The target is a cytoplasmic protein from Snodgrassella, or possibly one domain of it.

Target sequence: MKYYFNYTNEQVYAFESAELAEKWVEENPDLNISLRELTEDEKDRHLHPEKYLPDAEKLALKRSGTFNLSRCQFLTMTELDLGKDKDALMAVVTENYQGKTLVKLRNYIRESQVFSLDNDELWQFLTVTLNVEPDKLFSMWEEAKSNY

Starting minibinder sequence: SIREEIERLLLQIFSLYKKRVKGEISKEEAKKKALELAKKLSEYENYINRYVGIHPIDKNGVIFVAISYGKPKSKSKPKLDVVKFIKDIFKKI

Co-folded model of the target and the binder:
Amino acid sequence: MKYYFNYTNEQVYAFESAELAEKWVEENPDLNISLRELTEDEKDRHLHPEKYLPDAEKLALKRSGTFNLSRCQFLTMTELDLGKDKDALMAVVTENYQGKTLVKLRNYIRESQVFSLDNDELWQFLTVTLNVEPDKLFSMWEEAKSNY
Amino acid sequence: SIREEIERLLLQIFSLYKKRVKGEISKEEAKKKALELAKKLSEYENYINRYVGIHPIDKNGVIFVAISYGKPKSKSKPKLDVVKFIKDIFKKI
């Protein structure tokens, strides 16, 4: 891969080769593409943003970078690791949430076939309402993916 | 890194696409292999939807040539279904 900075939109672009990058610029004159190859330090910062970001942004990257669980994996994890089956989870949701958030979280847990740590309502439910530490939650997620 | 893994999977999909366009593999073999790679890539679907752009270069025959990385995309925007996206590309050829 060859890595470039596009001055027009301030994005990093990756191409299979330098020849493809040149072809893309040549074939798209109306886009006003202006590329510069990244330095090795810029490339490291681009490929490993977690090394350089504030903690909140590192967490956002890690949440979005974590695989999803199936419904079976998620519900198995909450029952084995938290002692809460589906009915117990729903009782906690009903007791602690109101309005739009209640509706979103209730329907997500009740109906979703795919569970994501990048879902804000689910994240708040697990880390704040159920008081699961983020690092423990990532570990539980990894175990559930592999074993359940 | 996650970006390196996504790029590795996309490069394999690009190679597969080029082979199909050249007639080096059958349509059915290409679709089967593309689905396998798309399923692996879909493990990063949340990350791709937040941070990654995939840019076909040739409108007459879709070619994966550029991958872009910018400011995080809004969670409220319609999400890319990675498996459907890859399947649709190979369906056209």
């Amino acid at each position: 891969m060859k890595y470039y900075f596009n001055y027009t939109n301030e994005q990093v672009y990756a191409f299979e080769s330098a020849e493809l990058a040149e072809k893309w610029v040549e074939e798209n004159p109306d886009l006003n593409i202006s590329l510069r190859e990244l330095t090795e330090d810029e490339k490291d910062r681009h490929l490993h943003p977690e090394k350089y970001l504030p903690d909140a942004e590192k967490l956002a990257l890690k949440r979005s970078g974590t695989f999803n669980l199936s419904r079976c994996q998620f519900l198995t994890m909450t029952e084995l690791d938290l002692g809460k089956d589906k009915d117990a989870l729903m009782a906690v949701v009903t007791e602690n949430y109101q309005g739009k958030t209640l509706v979103k979280l209730r329907n997500y847990i009740r109906e979703s076939q795919v569970f994501s740590l990048d879902n804000d309502e689910l994240w708040q439910f697990l880390t704040v309402t159920l008081n699961v530490e983020p690092d423990k939650l990532f570990s539980m997620w990894e175990e559930a993916k592999s074993n359940y | 890194s996650i970006r390196e893994e996504i790029e590795r999977l996309l490069l394999q999909i690009f190679s597969l696409y080029k082979k199909r366009v050249k007639g080096e593999i059958s349509k059915e073999e290409a679709k089967k292999k593309a689905l396998e790679l798309a399923k692996k890539l879909s493990e990063y679907e949340n990350y791709i939807n937040r941070y990654v752009g995939i840019h076909p270069i040739d409108k007459n025959g879709v070619i994966f040539v550029a991958i872009s990385y910018g400011k995080p995309k809004s969670k409220s925007k319609p999400k890319l279904d990675v498996v459907k996206f890859i399947k649709d590309i190979f369906k056209k050829i």

All structures and binding outcomes here are computed predictions of the interface, and none has been tested by experiment.

## Variant 1: R3N

Problem: Pick the right word for the R3N variant's predicted binding, relative to the starting design: stronger or weaker?

Solution: Much weaker. R3, in the binder's first helix, lies against target H46 and hydrogen-bonds to both its side chain and its backbone. With asparagine there, the complex has no reliable modelled arrangement, so the new contacts cannot be read. A short, neutral side chain probably cannot match arginine's reach and spread of hydrogen-bond donors. The starting design remains the running best.

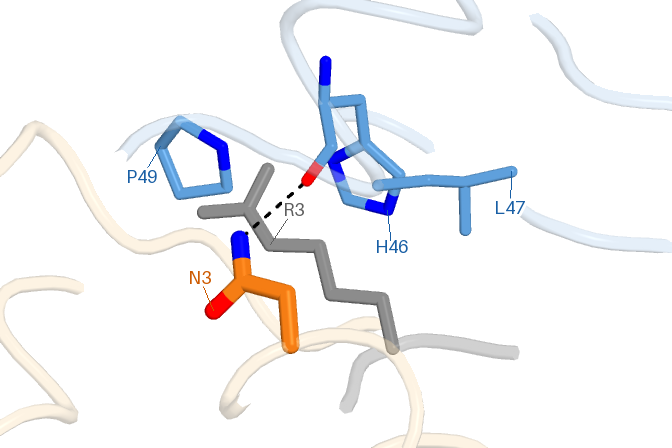
R3N is shown near target H46, L47 and P49, with the old side chain in gray, the new one in orange and target residues in blue. These views use one predicted model apiece and draw its polar contacts as dashes; the text counts only contacts that most of the models share.

## Variant 2: K18R

Problem: Quick sanity check on K18R, further along the first helix: predicted gain, loss, or wash?

Solution: Gain. Binder K18 forms a salt bridge with target E16, and arginine keeps it. Nearby, binder F64 now rests against E16, V65 makes a backbone hydrogen bond to it, and K59 pairs with target E27. Binder R50 loses its salt bridge to target D118, and binder S68 its hydrogen bond to target Q11.

Arginine's broad, flat tip may hold E16 where the binder's second strand can also engage it. K18R is carried forward into the running best.

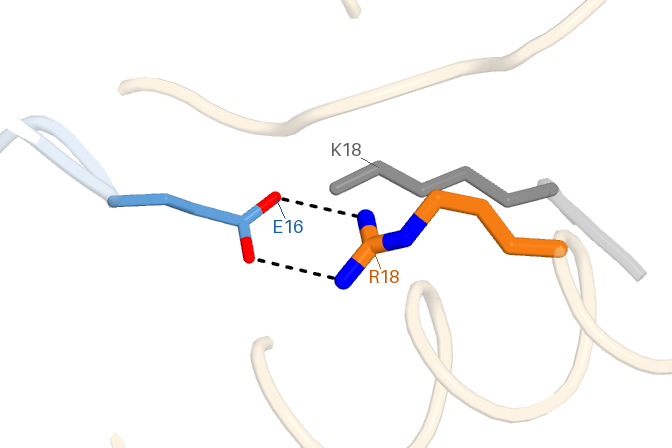
K18R is shown with target E16.

## Variant 3: E7Q

Problem: Would E7Q, in the first helix, be expected to help or hurt the interaction with the target?

Solution: Hurt, and badly. Yet glutamine does what binder E7 does, touching target M1 and Y3 and hydrogen-bonding to Y3. The changes lie elsewhere: binder I57, K59 and V65 lose contacts with target L20, E27 and E16 respectively, while binder H55 and S68 pick up target Y13 and Q11.

The local contacts do not explain so large a drop. The two side chains are nearly the same shape, so the negative charge may be what matters. E7 stays.

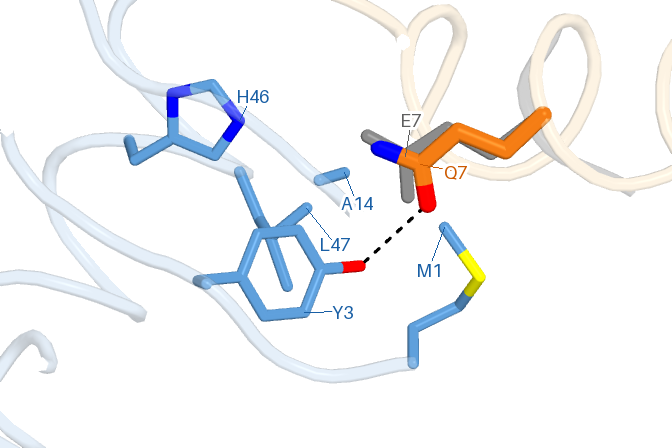
E7Q is shown among target M1, Y3, A14, H46 and L47.

## Variant 4: Y69F

Problem: Y69F alters the binder's second strand. Is predicted binding stronger or weaker than for the running best?

Solution: Far weaker. Binder Y69 pairs backbone to backbone with target V12 and sets its side chain against V12 and H46. Phenylalanine keeps only the H46 contact. Binder I57, K59 and F64 also let go of target L20, E27 and E16, although the R50 salt bridge to target D118 returns.

The edit removes just a hydroxyl, which has no modelled hydrogen bond to the target. It may help indirectly, by positioning the ring and strand for pairing. Y69 is kept.

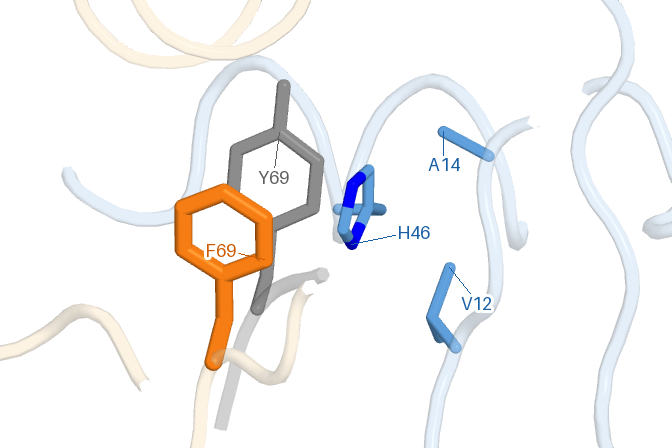
Y69F is shown beside target V12, A14 and H46.

## Variant 5: E7W

Problem: Does E7W come out as a predicted gain, a loss, or a wash?

Solution: A large loss. Tryptophan still touches target M1 and Y3 and reaches A14 as well, but the hydrogen bond from binder E7 to Y3 is gone. Binder I57 slips off target L20, and F64 and V65 lose interactions with target E16, while R50 regains target D118.

The missing hydrogen bond cannot be the whole story, since E7Q keeps it and also fares poorly. Both edits remove the carboxylate, which suggests that this site prefers an acid. The running best is unchanged.

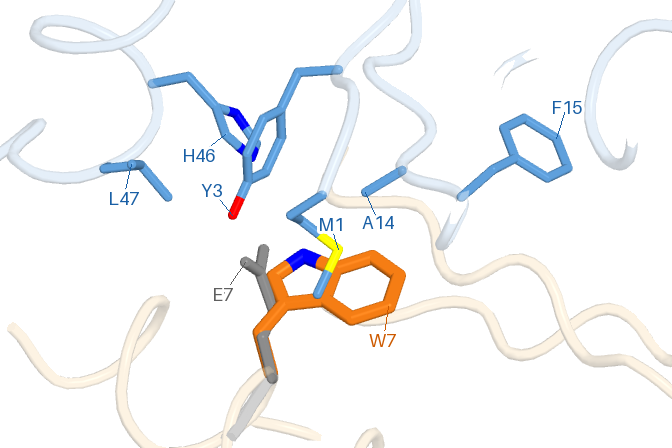
E7W is shown among target M1, Y3, A14, F15, H46 and L47.

## Variant 6: R3Y

Problem: In the prediction, does R3Y help or hurt binding?

Solution: It hurts a great deal. In the running best, binder R3 hydrogen-bonds to target H46 and lies along H46 and P49. The tyrosine variant, like the asparagine one, yields no trustworthy placement on the target. With a small amide and a large ring both falling short, size alone seems an unlikely explanation. Arginine's charge, flexibility and donor groups are the more plausible requirement, and R3 stays.

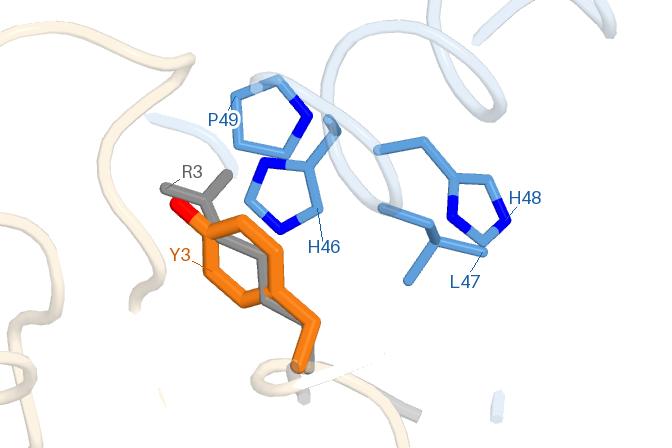
R3Y is shown near target H46, L47, H48 and P49.

## Variant 7: F64W

Problem: Which word fits the computed binding of F64W, on the second strand: stronger or weaker?

Solution: Neither; about equal. Binder F64 sits against target E16 and L20, and tryptophan meets the same residues. Either ring can apparently cover the leucine and the nonpolar stem of the glutamate, and the larger one finds no new partner. The running best keeps F64.

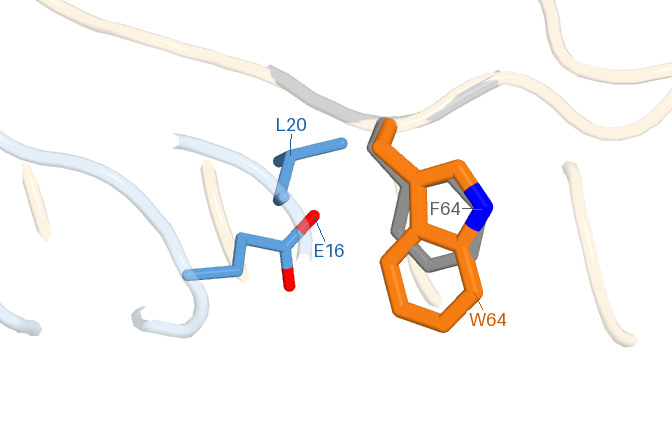
F64W is shown with target E16 and L20.

## Variant 8: S1G

Problem: A quick check on S1G, at the binder's N-terminus: is the forecast a gain, a loss, or a wash?

Solution: Wash. Binder S1 hydrogen-bonds to the backbone of target L47, whereas glycine only grazes target H48. Binder K75 also loses its hydrogen bond to the backbone of target D118. Neither seems essential, and a bond at a mobile chain end is often worth little because water can readily replace it. The edit is not adopted.

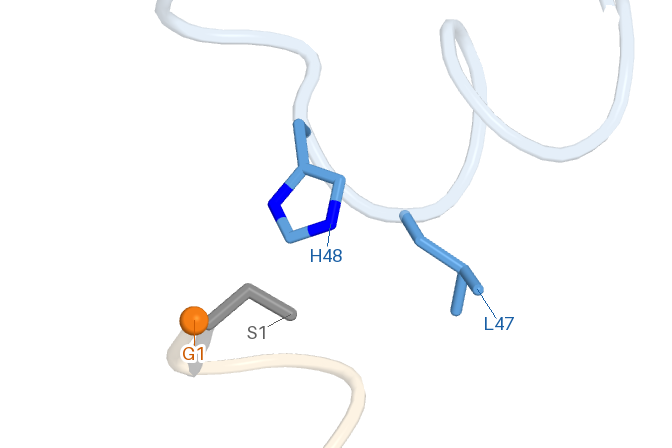
S1G is shown beside target L47 and H48.

## Variant 9: L11E

Problem: Should L11E, in the middle of the first helix, help or hurt predicted binding?

Solution: Hurt, by a wide margin. Binder L11 nestles against target M1 and E16, while glutamate finds no consistent partner. Binder N46, I57 and F64 also lose their packing with target S64, L20 and E16 respectively.

The edit puts a negative charge beside a greasy methionine and an acid. Lost hydrophobic contact and repulsion from E16 probably both contribute. L11 is retained.

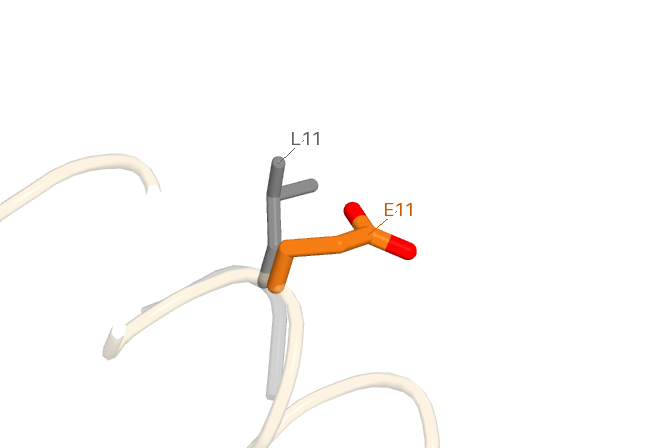
L11E is shown with the old binder laid onto the new pose, and no target residue is close enough to be drawn.

## Variant 10: A66N

Problem: With A66N on the second strand, is the modelled binding stronger or weaker?

Solution: Much weaker. The methyl of binder A66 fits against target F15. With asparagine, the binder shifts on the target and position 66 merely brushes Q11 and V12. Binder I57 leaves F15 too, and R3 gives up its packing and side-chain hydrogen bond with target H46.

New contacts form, from binder R3 to target L47, E7 to H46 and R50 to D118, but they do not compensate. A larger, polar group likely fits poorly against the F15 ring. A66 stays.

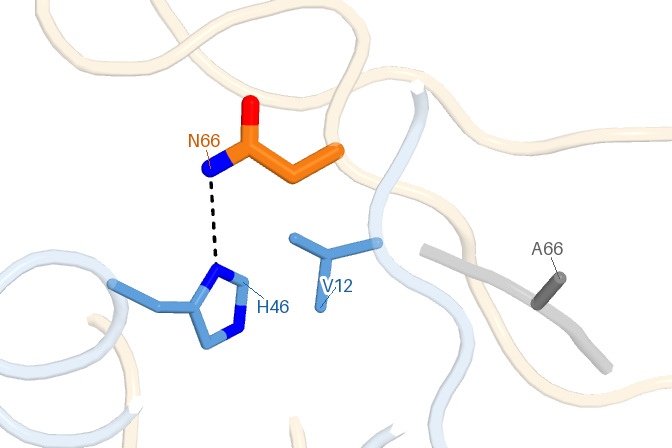
A66N is shown near target V12 and H46, with the old binder laid onto the new pose.

## Variant 11: A66Y

Problem: What is the predicted verdict on A66Y: gain, loss, or wash?

Solution: A heavy loss. Tyrosine lies against target Y13 instead of taking alanine's place on F15. Binder I57, K59 and F64 lose target L20, E27 and E16, and the R50 salt bridge to target D118 reappears.

An aromatic ring might seem a natural partner for F15, but neither larger residue keeps that contact. The likeliest reading is that the paired strands leave room only for something small. The running best stands.

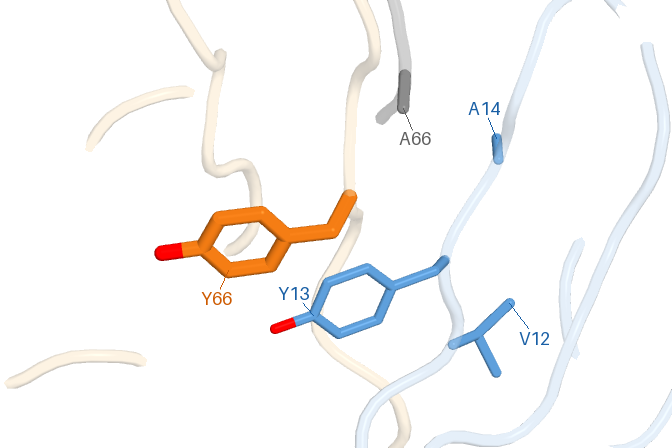
A66Y is shown near target V12, Y13 and A14, with the old binder laid onto the new pose.

## Variant 12: E4Y

Problem: Would E4Y, early in the first helix, help or hurt the modelled interaction?

Solution: Neither, really. Binder E4 leans on target L47 without making a salt bridge or hydrogen bond to the target, and tyrosine makes no lasting contact. That touch appears dispensable, a sharp contrast with the sensitivity of neighbouring R3. E4 is left in place.

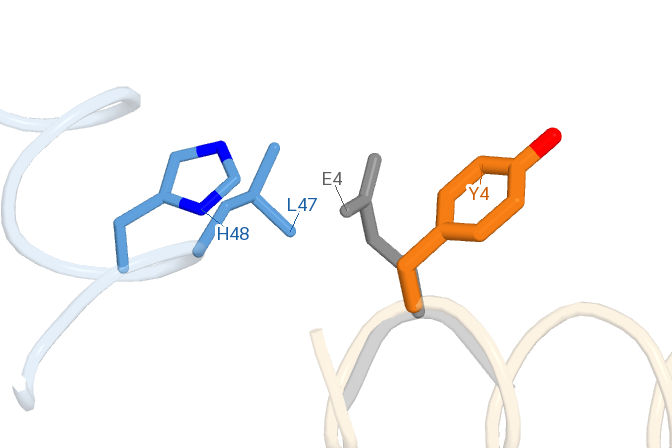
E4Y is shown with target L47 and H48.

## Variant 13: Y69E

Problem: Choose the word for the Y69E variant's predicted binding: stronger or weaker?

Solution: Considerably weaker. Glutamate loses binder Y69's backbone pairing with target V12 and its packing on V12 and H46, and only skims target R45. The binder moves, taking I57 off target F15 and L20 and breaking R3's hydrogen bond to the H46 side chain. Fresh contacts from binder R3 to target L47, E7 to H46 and S15 to E16 do not make up for this.

Both replacements for Y69 lose the V12 pairing, suggesting that the ring and hydroxyl together seat this end of the strand. Y69 remains.

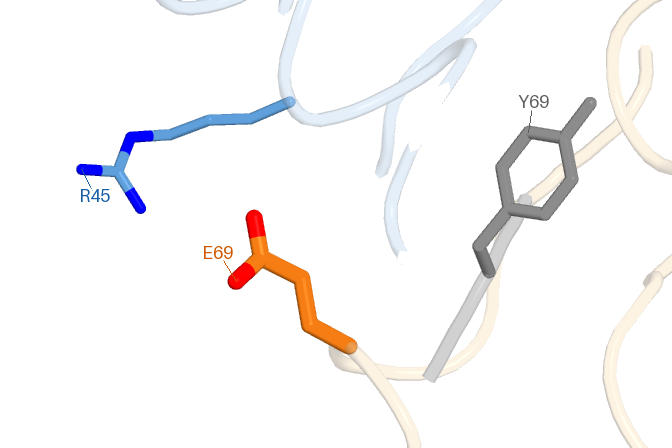
Y69E is shown near target R45, with the old binder laid onto the new pose.

## Variant 14: K59L

Problem: Quick sanity check on K59L, in the binder's first strand: computed gain, loss, or wash?

Solution: Gain. Binder K59 forms a salt bridge with target E27. Leucine gives that up and settles against L20 and K23 on the same target helix.

An exposed salt bridge often contributes little, because water competes for both charges. Covering L20 and the hydrocarbon stem of K23 is probably worth more, and it extends the nonpolar patch made by binder I57 and F64. K59L joins K18R in the running best.

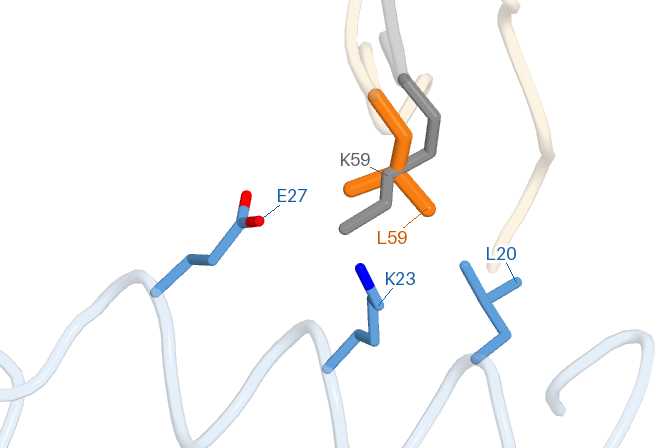
K59L is shown with target L20, K23 and E27.

## Variant 15: S1N

Problem: Is S1N predicted to help or hurt, compared with the new running best?

Solution: Neither, really. Asparagine keeps binder S1's hydrogen bond to the backbone of target L47 and adds one to H48. Elsewhere, binder H55 touches target Y13, and L59 and N60 engage target E27. These additions bring no clear benefit. Together with S1G, this suggests that the chain end has little influence. The edit is not carried forward.

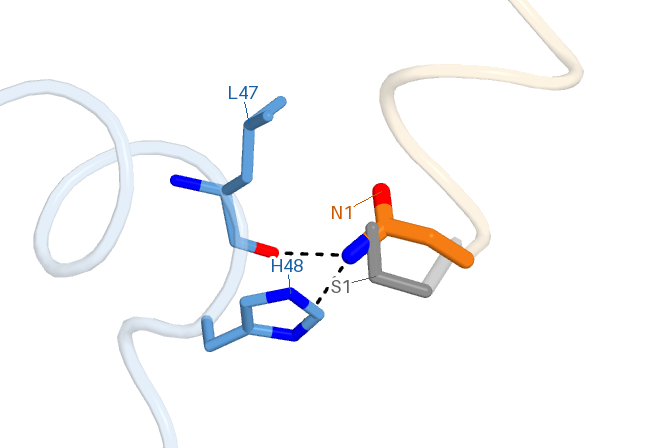
S1N is shown beside target L47 and H48.

## Variant 16: I67H

Problem: I67H changes the middle of the second strand. Is binding expected to be stronger or weaker?

Solution: Far weaker. Binder I67 touches target M1 and pairs its backbone with target A14. Histidine does neither, making only glancing contact with Q11 and V12 as the binder repositions. Binder R3 loses its bond to the target H46 backbone, E7 its packing with Y3, and I57 its hold on F15. Binder V62 reaches target F15 and W24, and R50 regains D118, without rescuing the result.

Isoleucine is hydrophobic and favors strand geometry, so a polar ring plausibly disturbs both packing and pairing. I67 is kept.

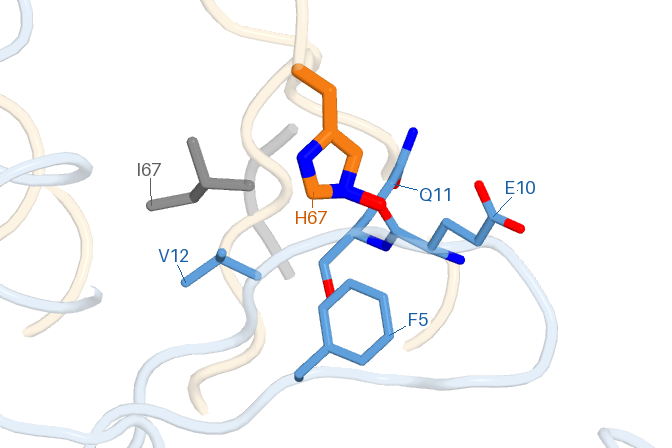
I67H is shown near target F5, E10, Q11 and V12, with the old binder laid onto the new pose.

## What the target wants

The best design overall carries K18R and K59L. It is predicted to bind far better than the starting design, and its interface is modelled with confidence.

Final sequence: SIREEIERLLLQIFSLYRKRVKGEISKEEAKKKALELAKKLSEYENYINRYVGIHPIDLNGVIFVAISYGKPKSKSKPKLDVVKFIKDIFKKI

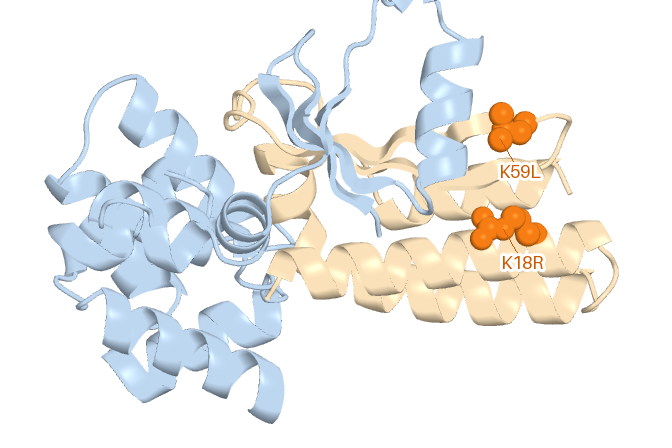
The whole final complex is shown with the target in pale blue, the binder in pale orange and the side chains that differ from the start as orange spheres.

The predictions favor a binder strand that pairs with the target backbone at V12 and A14. Along it, they prefer a small A66 against target F15, a hydrophobic I67 against M1, and tyrosine at 69 beside H46. Next to this strand, they favor nonpolar cover for the target helix bearing L20, K23 and W24, supplied by binder I57, L59 and either F64 or W64.

On the binder's first helix, the preferred residues are R3 for target H46, an acidic E7 for M1 and Y3, a hydrophobic L11 for M1 and E16, and R18 to pair with E16. Positions 1 and 4 tolerate the edits tried. Binder N46, Y47, Y51 and K75 contact the target around L61 to N68 and S116 to D120, but they are never edited, so their preferences are unknown.

The predictions argue against replacing R3, removing the charge at 7, putting an acid at 11, enlarging 66, putting a polar ring at 67, or stripping the hydroxyl or ring from 69. They also give little reason to chase salt bridges for their own sake: the one from binder R50 to target D118 recurs in poor variants, and position 59 does better with hydrophobic packing.